Substitutions in a minibinder against a bacterial sulfurtransferase

The target is a bacterial sulfurtransferase: MALEVNGKTVEVTENGYLVNQEDWTEAVGQAVADADKLEMTEKHWDIVNYLRDAHFNEGGAEPNERTIMKEMSKKWGAKASSKDMYNMFPGMPSKQGRKIAGLSQSTRKGGY

The starting binder: QNSEGYMSYSITIYDITKDGKYQVRKREITLREAKKIIAKIKKDPNAEIIEDDDEVDAIFSFSNGDDLVIIVSKIQ

This is the structural model for those sequences.
């Protein structure tokens, strides 16, 4: 599967994840979000950029929902509620956000 | 005001696949219903609970990578 970004074809997996992380730009992230019909705001980009920072600068860290909410509350100087987070990312910030961030699918295990 | 019979909360349920696709369901509920649901989800030892004064968020993560998310929140 592929995305068209500024006239260039960018390869994605069957599930919409980038094949090559090096292809990522903000324009690519926008195209991934558009494919999900997600309107991006400055706060969406704050979350996406946080996920990228954790991956590249914190040893491949995969922040969970609680951690994302905590860090965004600090950044925004205001409470980031679960309701707000899921209104922004109905596919879950730690999942839909990772896909838009051009990171690999999460390795986090569920207990059910 | 009789808060037990009044619709003062909402419940929002997200069925989220491992690749981030989703379905969402939302309805208004009474305080009595909200208390029952919150009590039930808090008894589940595998639920990840995120809570503040206005909402309870329960995340149920499955081994196949899917999630069920239930948010019970005050209307307003």
């Amino acid at each position: 599967m592929a995305l068209e970004v500024n006239g260039k074809t960018v390869e994605v997996t069957e599930n919409g994840y980038l094949v090559n992380q090096e292809d990522w730009t903000e324009a690519v992230g926008q195209a991934v979000a558009d494919a999900d019909k997600l309107e991006m705001t400055e706060k969406h980009w704050d979350i996406v950029n946080y996920l990228r920072d954790a991956h590249f600068n914190e040893g491949g860290a995969e922040p969970n929902e609680r951690t994302i909410m905590k860090e965004m509350s600090k950044k925004w100087g205001a409470k980031a509620s679960s309701k707000d987070m899921y209104n922004m990312f109905p596919g879950m910030p730690s999942k839909q956000g990772r896909k838009i961030a051009g990171l690999s699918q999460s390795t986090r295990k569920g207990g059910y | 005001q009789n808060s037990e019979g009044y619709m003062s909360y909402s419940i929002t349920i997200y069925d989220i696949t491992k690749d981030g696709k989703y379905q969402v369901r939302k309805r208004e509920i009474t305080l009595r219903e909200a208390k029952k649901i919150i009590a039930k989800i808090k008894k589940d030892p595998n639920a990840e609970i995120i809570e503040d004064d206005d909402e309870v968020d329960a995340i149920f993560s499955f081994s196949n990578g899917d999630d069920l998310v239930i948010i019970v929140s005050k209307i307003q």

Every statement about binding here comes from a prediction of the interface, so structures and outcomes alike are computed rather than measured.

Q: What does I50E, in the binder's third strand, do to the starting design?

A: It is predicted to stabilize the complex and becomes the running best. Ile50 lies against the target's Glu65, Arg66 and Met69. Glu50 keeps only the Arg66 contact, while binder Asp57 gains a salt bridge to that arginine. An acid probably suits this positively charged neighbour.

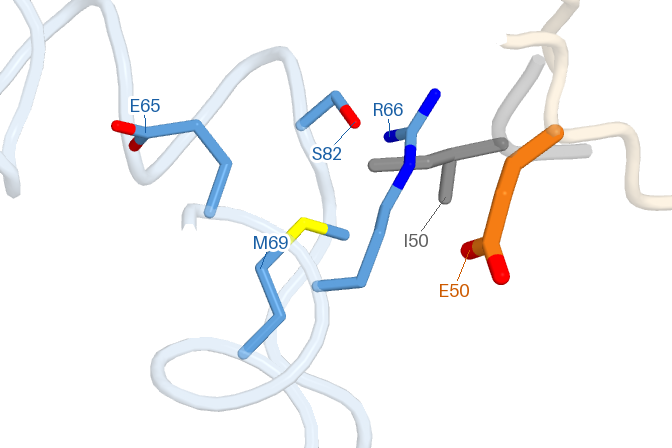
I50E near target Glu65, Arg66 and Met69, with the old side chain gray, the new one orange and target residues blue. Throughout, dashed lines are the polar contacts of just the one model drawn; only those that persist from model to model count as bonds in the text.

Q: How does Y22R, in the second strand, fare?

A: It is strongly disfavored by the calculation. Tyr22 rests on the target's Pro90 and Gly91. Arg22 keeps Pro90 and hydrogen-bonds to target Asn87 and the Tyr86 backbone, but the pose shifts and binder Tyr14 loses Pro90. A flat ring seems to fit this loop better than a flexible, charged chain.

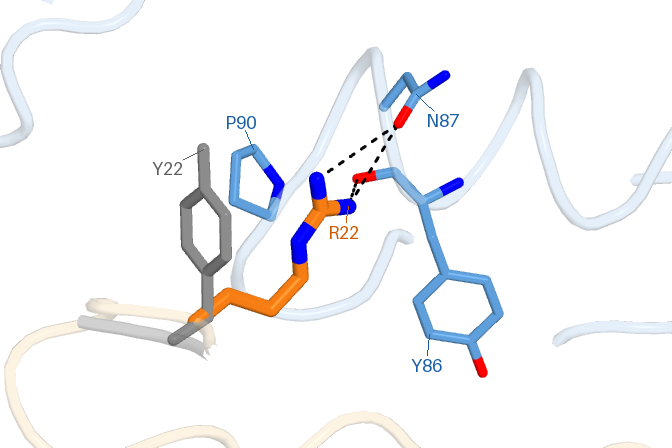
Y22R near target Tyr86, Asn87 and Pro90, with the old binder laid onto the new pose.

Q: What follows from E55N with D57L, both in the fourth strand?

A: The pair is predicted to destabilize the complex. Glu55 hydrogen-bonds to the backbone of target Ser82 and Lys83, whereas the shorter Asn55 only grazes Lys83. Leu57 lies against target Ser82 and Tyr86 but gives up the aspartate's bonds to Arg66 and Ser82. Either substitution could be responsible.

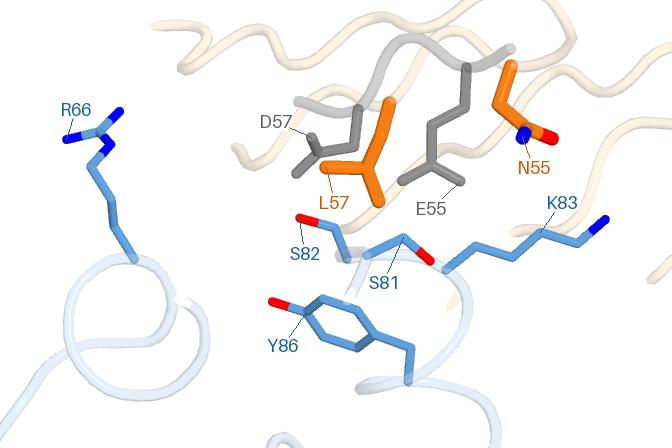
E55N and D57L near target Arg66, Ser82, Lys83 and Tyr86.

Q: What about E50F together with D67S in the fifth strand?

A: The calculation strongly disfavors them. Phe50 leaves target Arg66 for Met69. Ser67 still touches target Met92, but a hydrogen bond replaces the salt bridge to Lys95. Removing acids beside basic target residues may explain the loss, though the two effects cannot be separated.

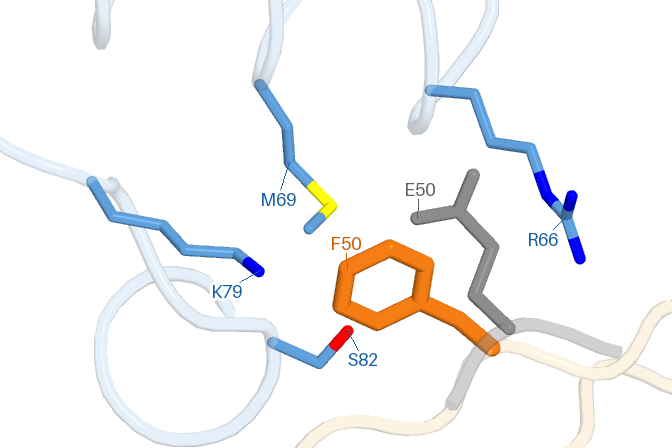
E50F near target Arg66, Met69, Lys79 and Ser82.

Q: How does S73D, in the fifth strand, compare with the running best?

A: Predicted stability is about the same, and it is not kept. Ser73 hardly reaches target Lys83, while Asp73 forms a salt bridge with it. The cost of stripping water from the charges may cancel their attraction.

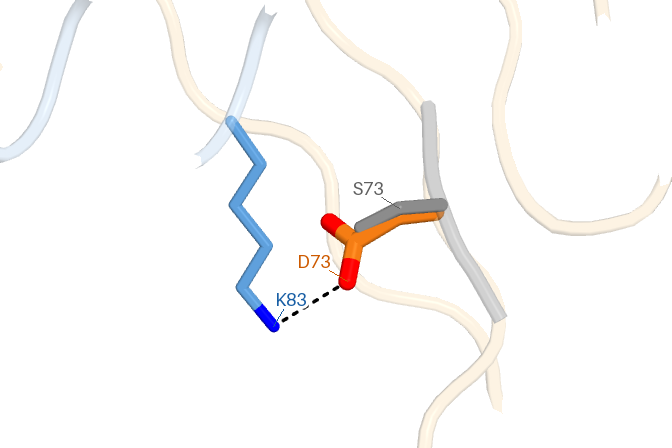
S73D beside target Lys83.

Q: What happens with D52Q and D57Q, in the third and fourth strands?

A: Together they are predicted to destabilize the complex. Gln52 still touches target Lys79, and Gln57 still hydrogen-bonds to target Ser82, but the salt bridges to Lys79 and Arg66 disappear. Lost charge is a plausible cause, at either position.

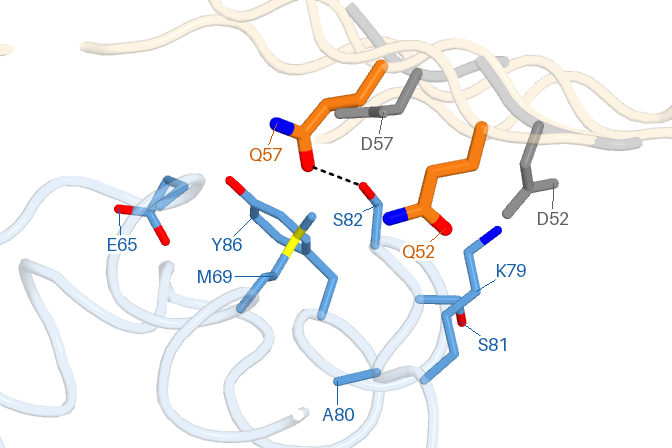
D52Q and D57Q near target Glu65, Met69, Lys79 and Ser82.

Q: What does Y14R do in the first strand?

A: It is disfavored by the calculation. Tyr14 spans the target's Tyr86 and Pro90, whereas Arg14 holds only Tyr86. The aromatic ring probably provides a broad face that can meet both.

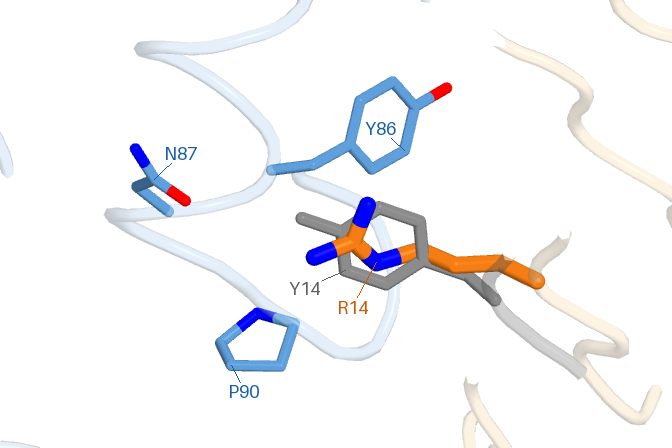
Y14R near target Tyr86, Asn87 and Pro90.

Q: How does I71V, in the fifth strand, turn out?

A: It is predicted to destabilize the complex. Ile71 sits against target Ser82 and Tyr86, while valine, one carbon smaller, makes no lasting contact. The position appears to need the extra reach.

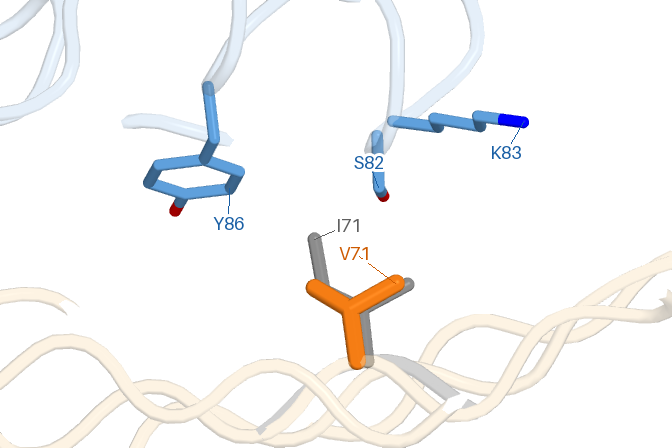
I71V near target Ser82, Lys83 and Tyr86.

Q: What is the effect of I16M in the first strand?

A: It is strongly disfavored by the calculation. Ile16 nestles against target Gly91 and Met92. With Met16 the binder cannot be placed reliably, so no new contacts explain the result. A compact, branched side chain may matter here.

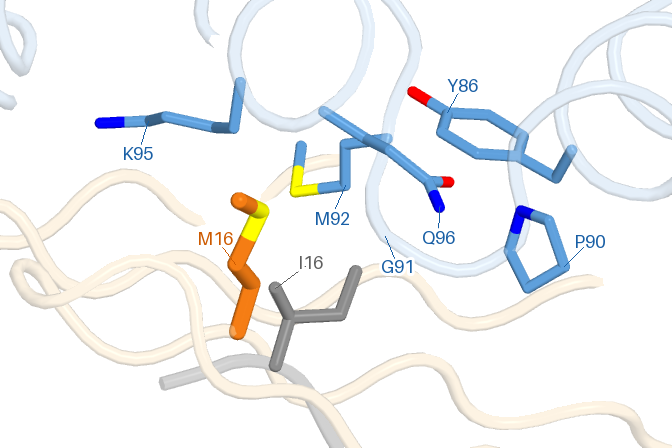
I16M near target Pro90, Gly91, Met92 and Lys95.

Q: What comes of pairing F60I, in the fourth strand, with D67S?

A: This trial is predicted to destabilize the complex. Phe60 leans on the target's terminal Tyr112. Ile60 does not, and binder Asp44 and Asn46 lose that tyrosine too. Ser67 again trades the salt bridge to target Lys95 for a hydrogen bond, so the cost may lie at either site.

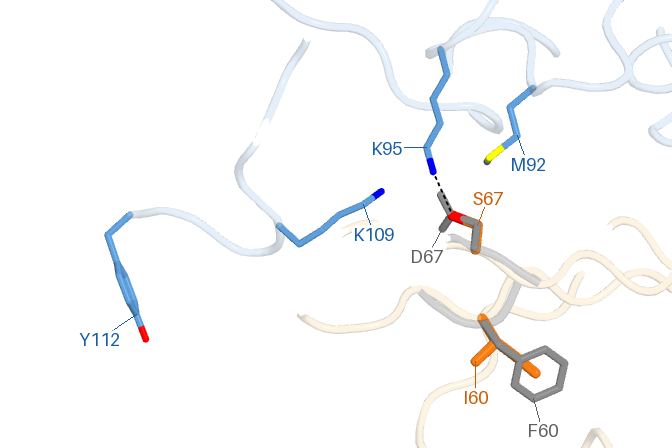
F60I and D67S near target Met92, Lys95 and Tyr112.

Q: How does Y22K fare alongside D66N in the fifth strand?

A: The calculation disfavors the pair. Like arginine before it, Lys22 loses target Gly91 and bonds to Asn87 and the Tyr86 backbone, and the pose shifts. Binder Asn66 loses only a faint contact with target Lys95. The resemblance to Y22R points to the missing ring, without proving it.

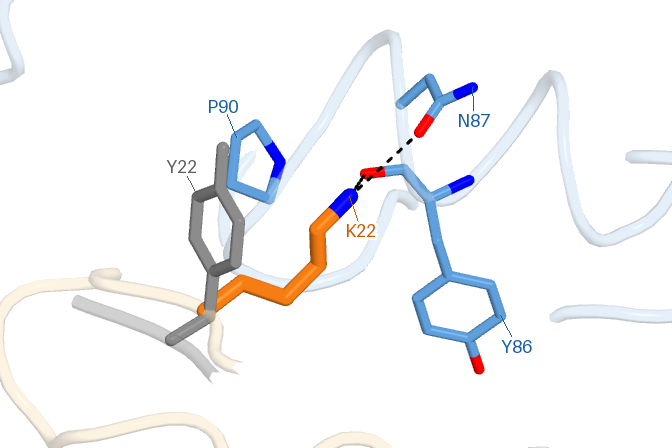
Y22K near target Tyr86, Asn87 and Pro90, with the old binder laid onto the new pose.

Q: What if Y14R is combined with F60V?

A: They are predicted to destabilize the complex greatly. Arg14 now hydrogen-bonds to target Asn87 and the Tyr86 backbone but still lacks Pro90. Val60 stays against target Tyr112. Since Y14R alone costs less, replacing Phe60 seems to add to the loss, perhaps because valine offers less surface.

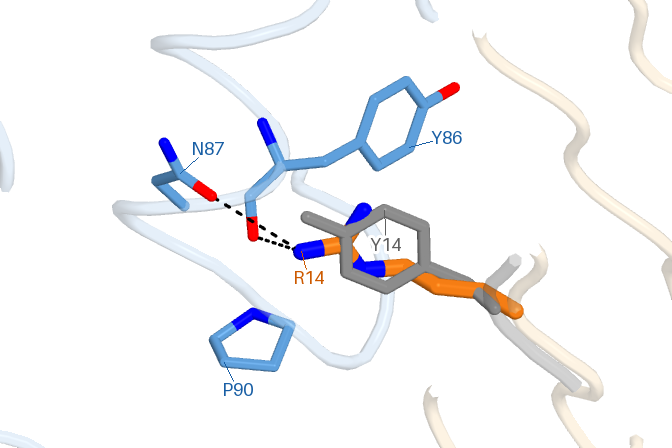
Y14R beside target Tyr86, Asn87 and Pro90.

Q: What does the loop substitution S63Q do?

A: The calculation neither favors nor disfavors it, and Ser63 stays. A backbone hydrogen bond to target Gly110 gives way to contact with Tyr112, apparently an even trade.

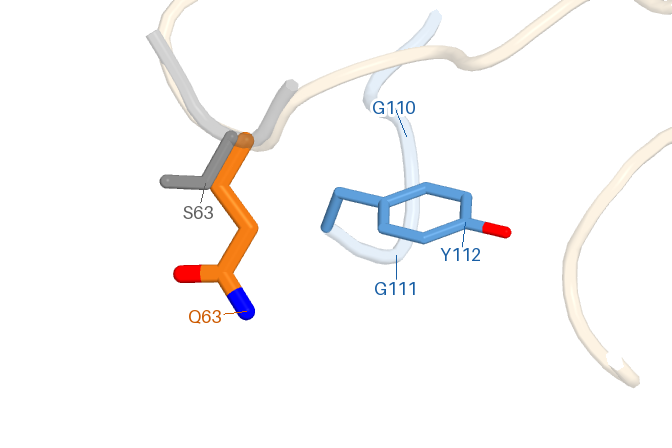
S63Q near target Gly110, Gly111 and Tyr112.

Q: And K18P, in the loop after the first strand?

A: Predicted stability is essentially unchanged, so the running best stands. The Lys18 backbone hydrogen-bonds to target Gln105, whereas Pro18 only brushes target Tyr17, Lys95 and Gln105. That bond seems dispensable.

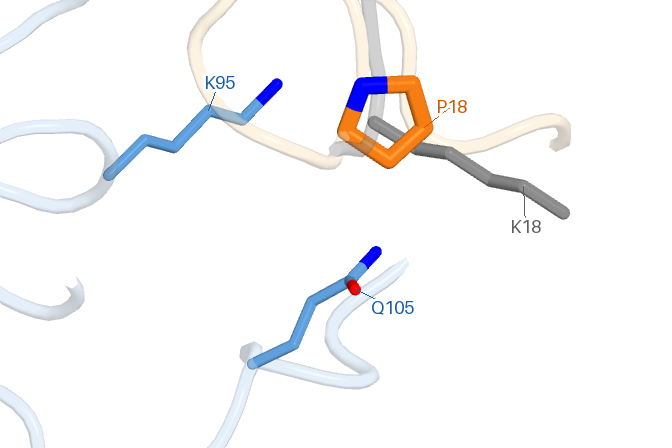
K18P near target Lys95 and Gln105.

Q: What results from D19S, in the same loop, together with D57G?

A: The pair is favored by the calculation and joins I50E in the running best. Ser19 stays against target Asn15, exchanging the aspartate's hydrogen bond there for a backbone bond to target Tyr17. Gly57 gives up its bonds to target Arg66 and Ser82, but binder Glu50 now pairs with Arg66 and touches Met69, and binder Ile59 reaches target Met92. These neighbours may compensate, though neither substitution can be credited alone.

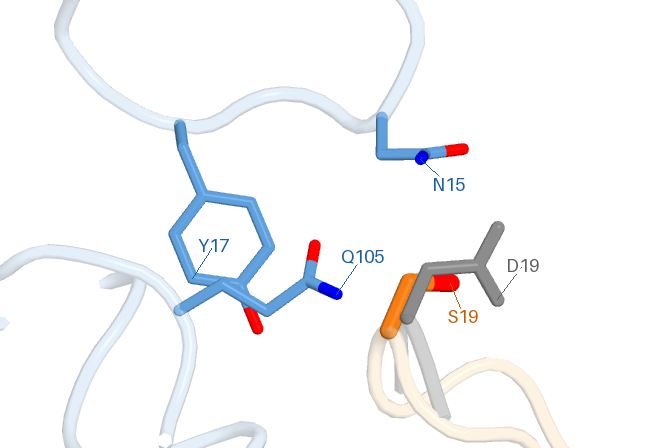
D19S near target Asn15, Tyr17 and Gln105.

Q: How do K18G and S19D affect this running best?

A: They are predicted to destabilize the complex. Gly18 gains a backbone hydrogen bond to target Gln105, while Asp19 loses the one to target Tyr17. Serine may be preferable at position 19, or glycine may make the loop too flexible.

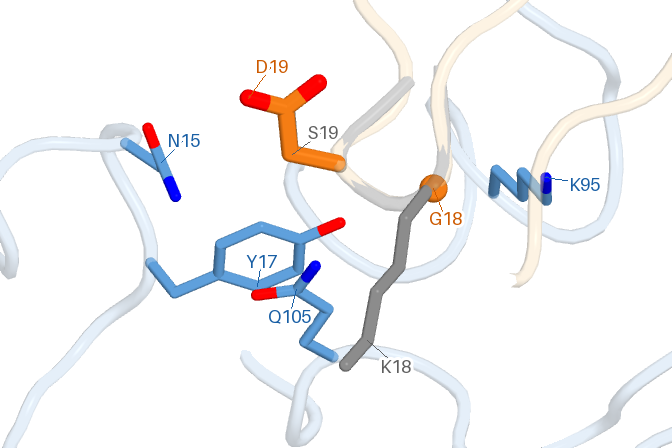
K18G and S19D near target Asn15, Tyr17, Lys95 and Gln105.

Q: What does Y14V do?

A: The calculation disfavors it. Val14 keeps target Tyr86 but misses Pro90, as arginine does. Binder Thr12 and Val24 gain contact with Tyr86, while Glu50 loses its salt bridge to target Arg66. Again the tyrosine's span appears to matter.

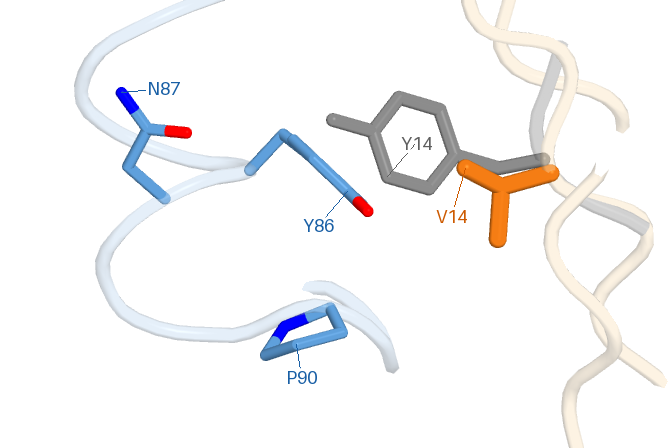
Y14V near target Tyr86, Asn87 and Pro90.

Q: How does K18Q fare?

A: It is predicted to stabilize the complex and is carried forward. Lys18 only skims target Lys95 and Gln105. Gln18 does likewise and also grazes the target from Ser106 to Lys109. Such light contacts do not explain the gain, although removing a positive charge near target Lys95, Arg108 and Lys109 might help. Proline brings no gain in an earlier trial, so charge alone is unlikely to be the reason.

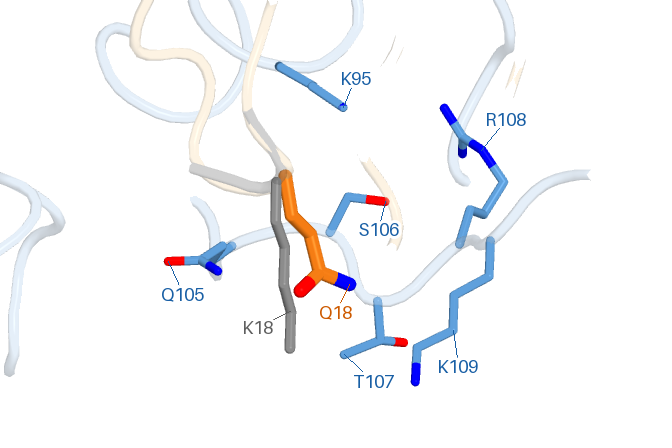
K18Q near target Lys95, Gln105, Arg108 and Lys109.

The best design overall carries K18Q, D19S, I50E and D57G, and the calculation strongly favors it over the start: QNSEGYMSYSITIYDITQSGKYQVRKREITLREAKKIIAKIKKDPNAEIEEDDDEVGAIFSFSNGDDLVIIVSKIQ

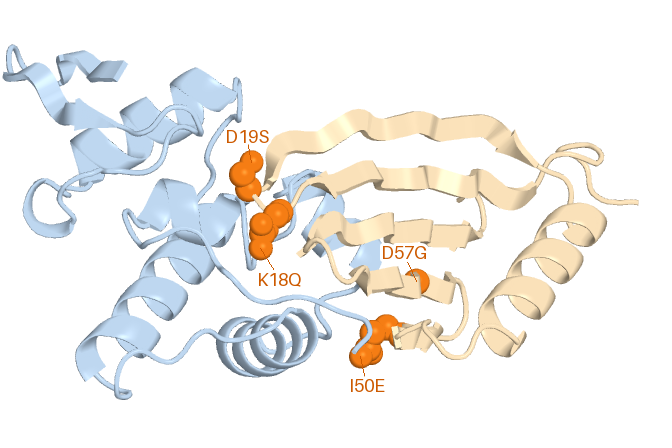
The whole final complex, with the target pale blue, the binder pale orange and side chains that differ from the start as orange spheres.

Against this target, the predictions favor a nonpolar patch over its Tyr86, Pro90, Gly91 and Met92, made of tyrosines at binder positions 14 and 22 and isoleucines at 16 and 71. Around it they favor acids, with binder Glu50, Asp52 and Asp67 facing target Arg66, Lys79 and Lys95, and binder Glu55 reaching the backbone of target Ser82 and Lys83. Of these acids, only Glu50 is tested alone.

The predictions also favor binder Gln18, the combination of Ser19 and Gly57, and probably keeping Phe60. They see no benefit in an extra salt bridge from position 73. They disfavor exchanging the interface tyrosines for basic residues, shrinking position 14 or 71, putting methionine at 16, and removing the acids that face the target's basic residues in the pairs tried.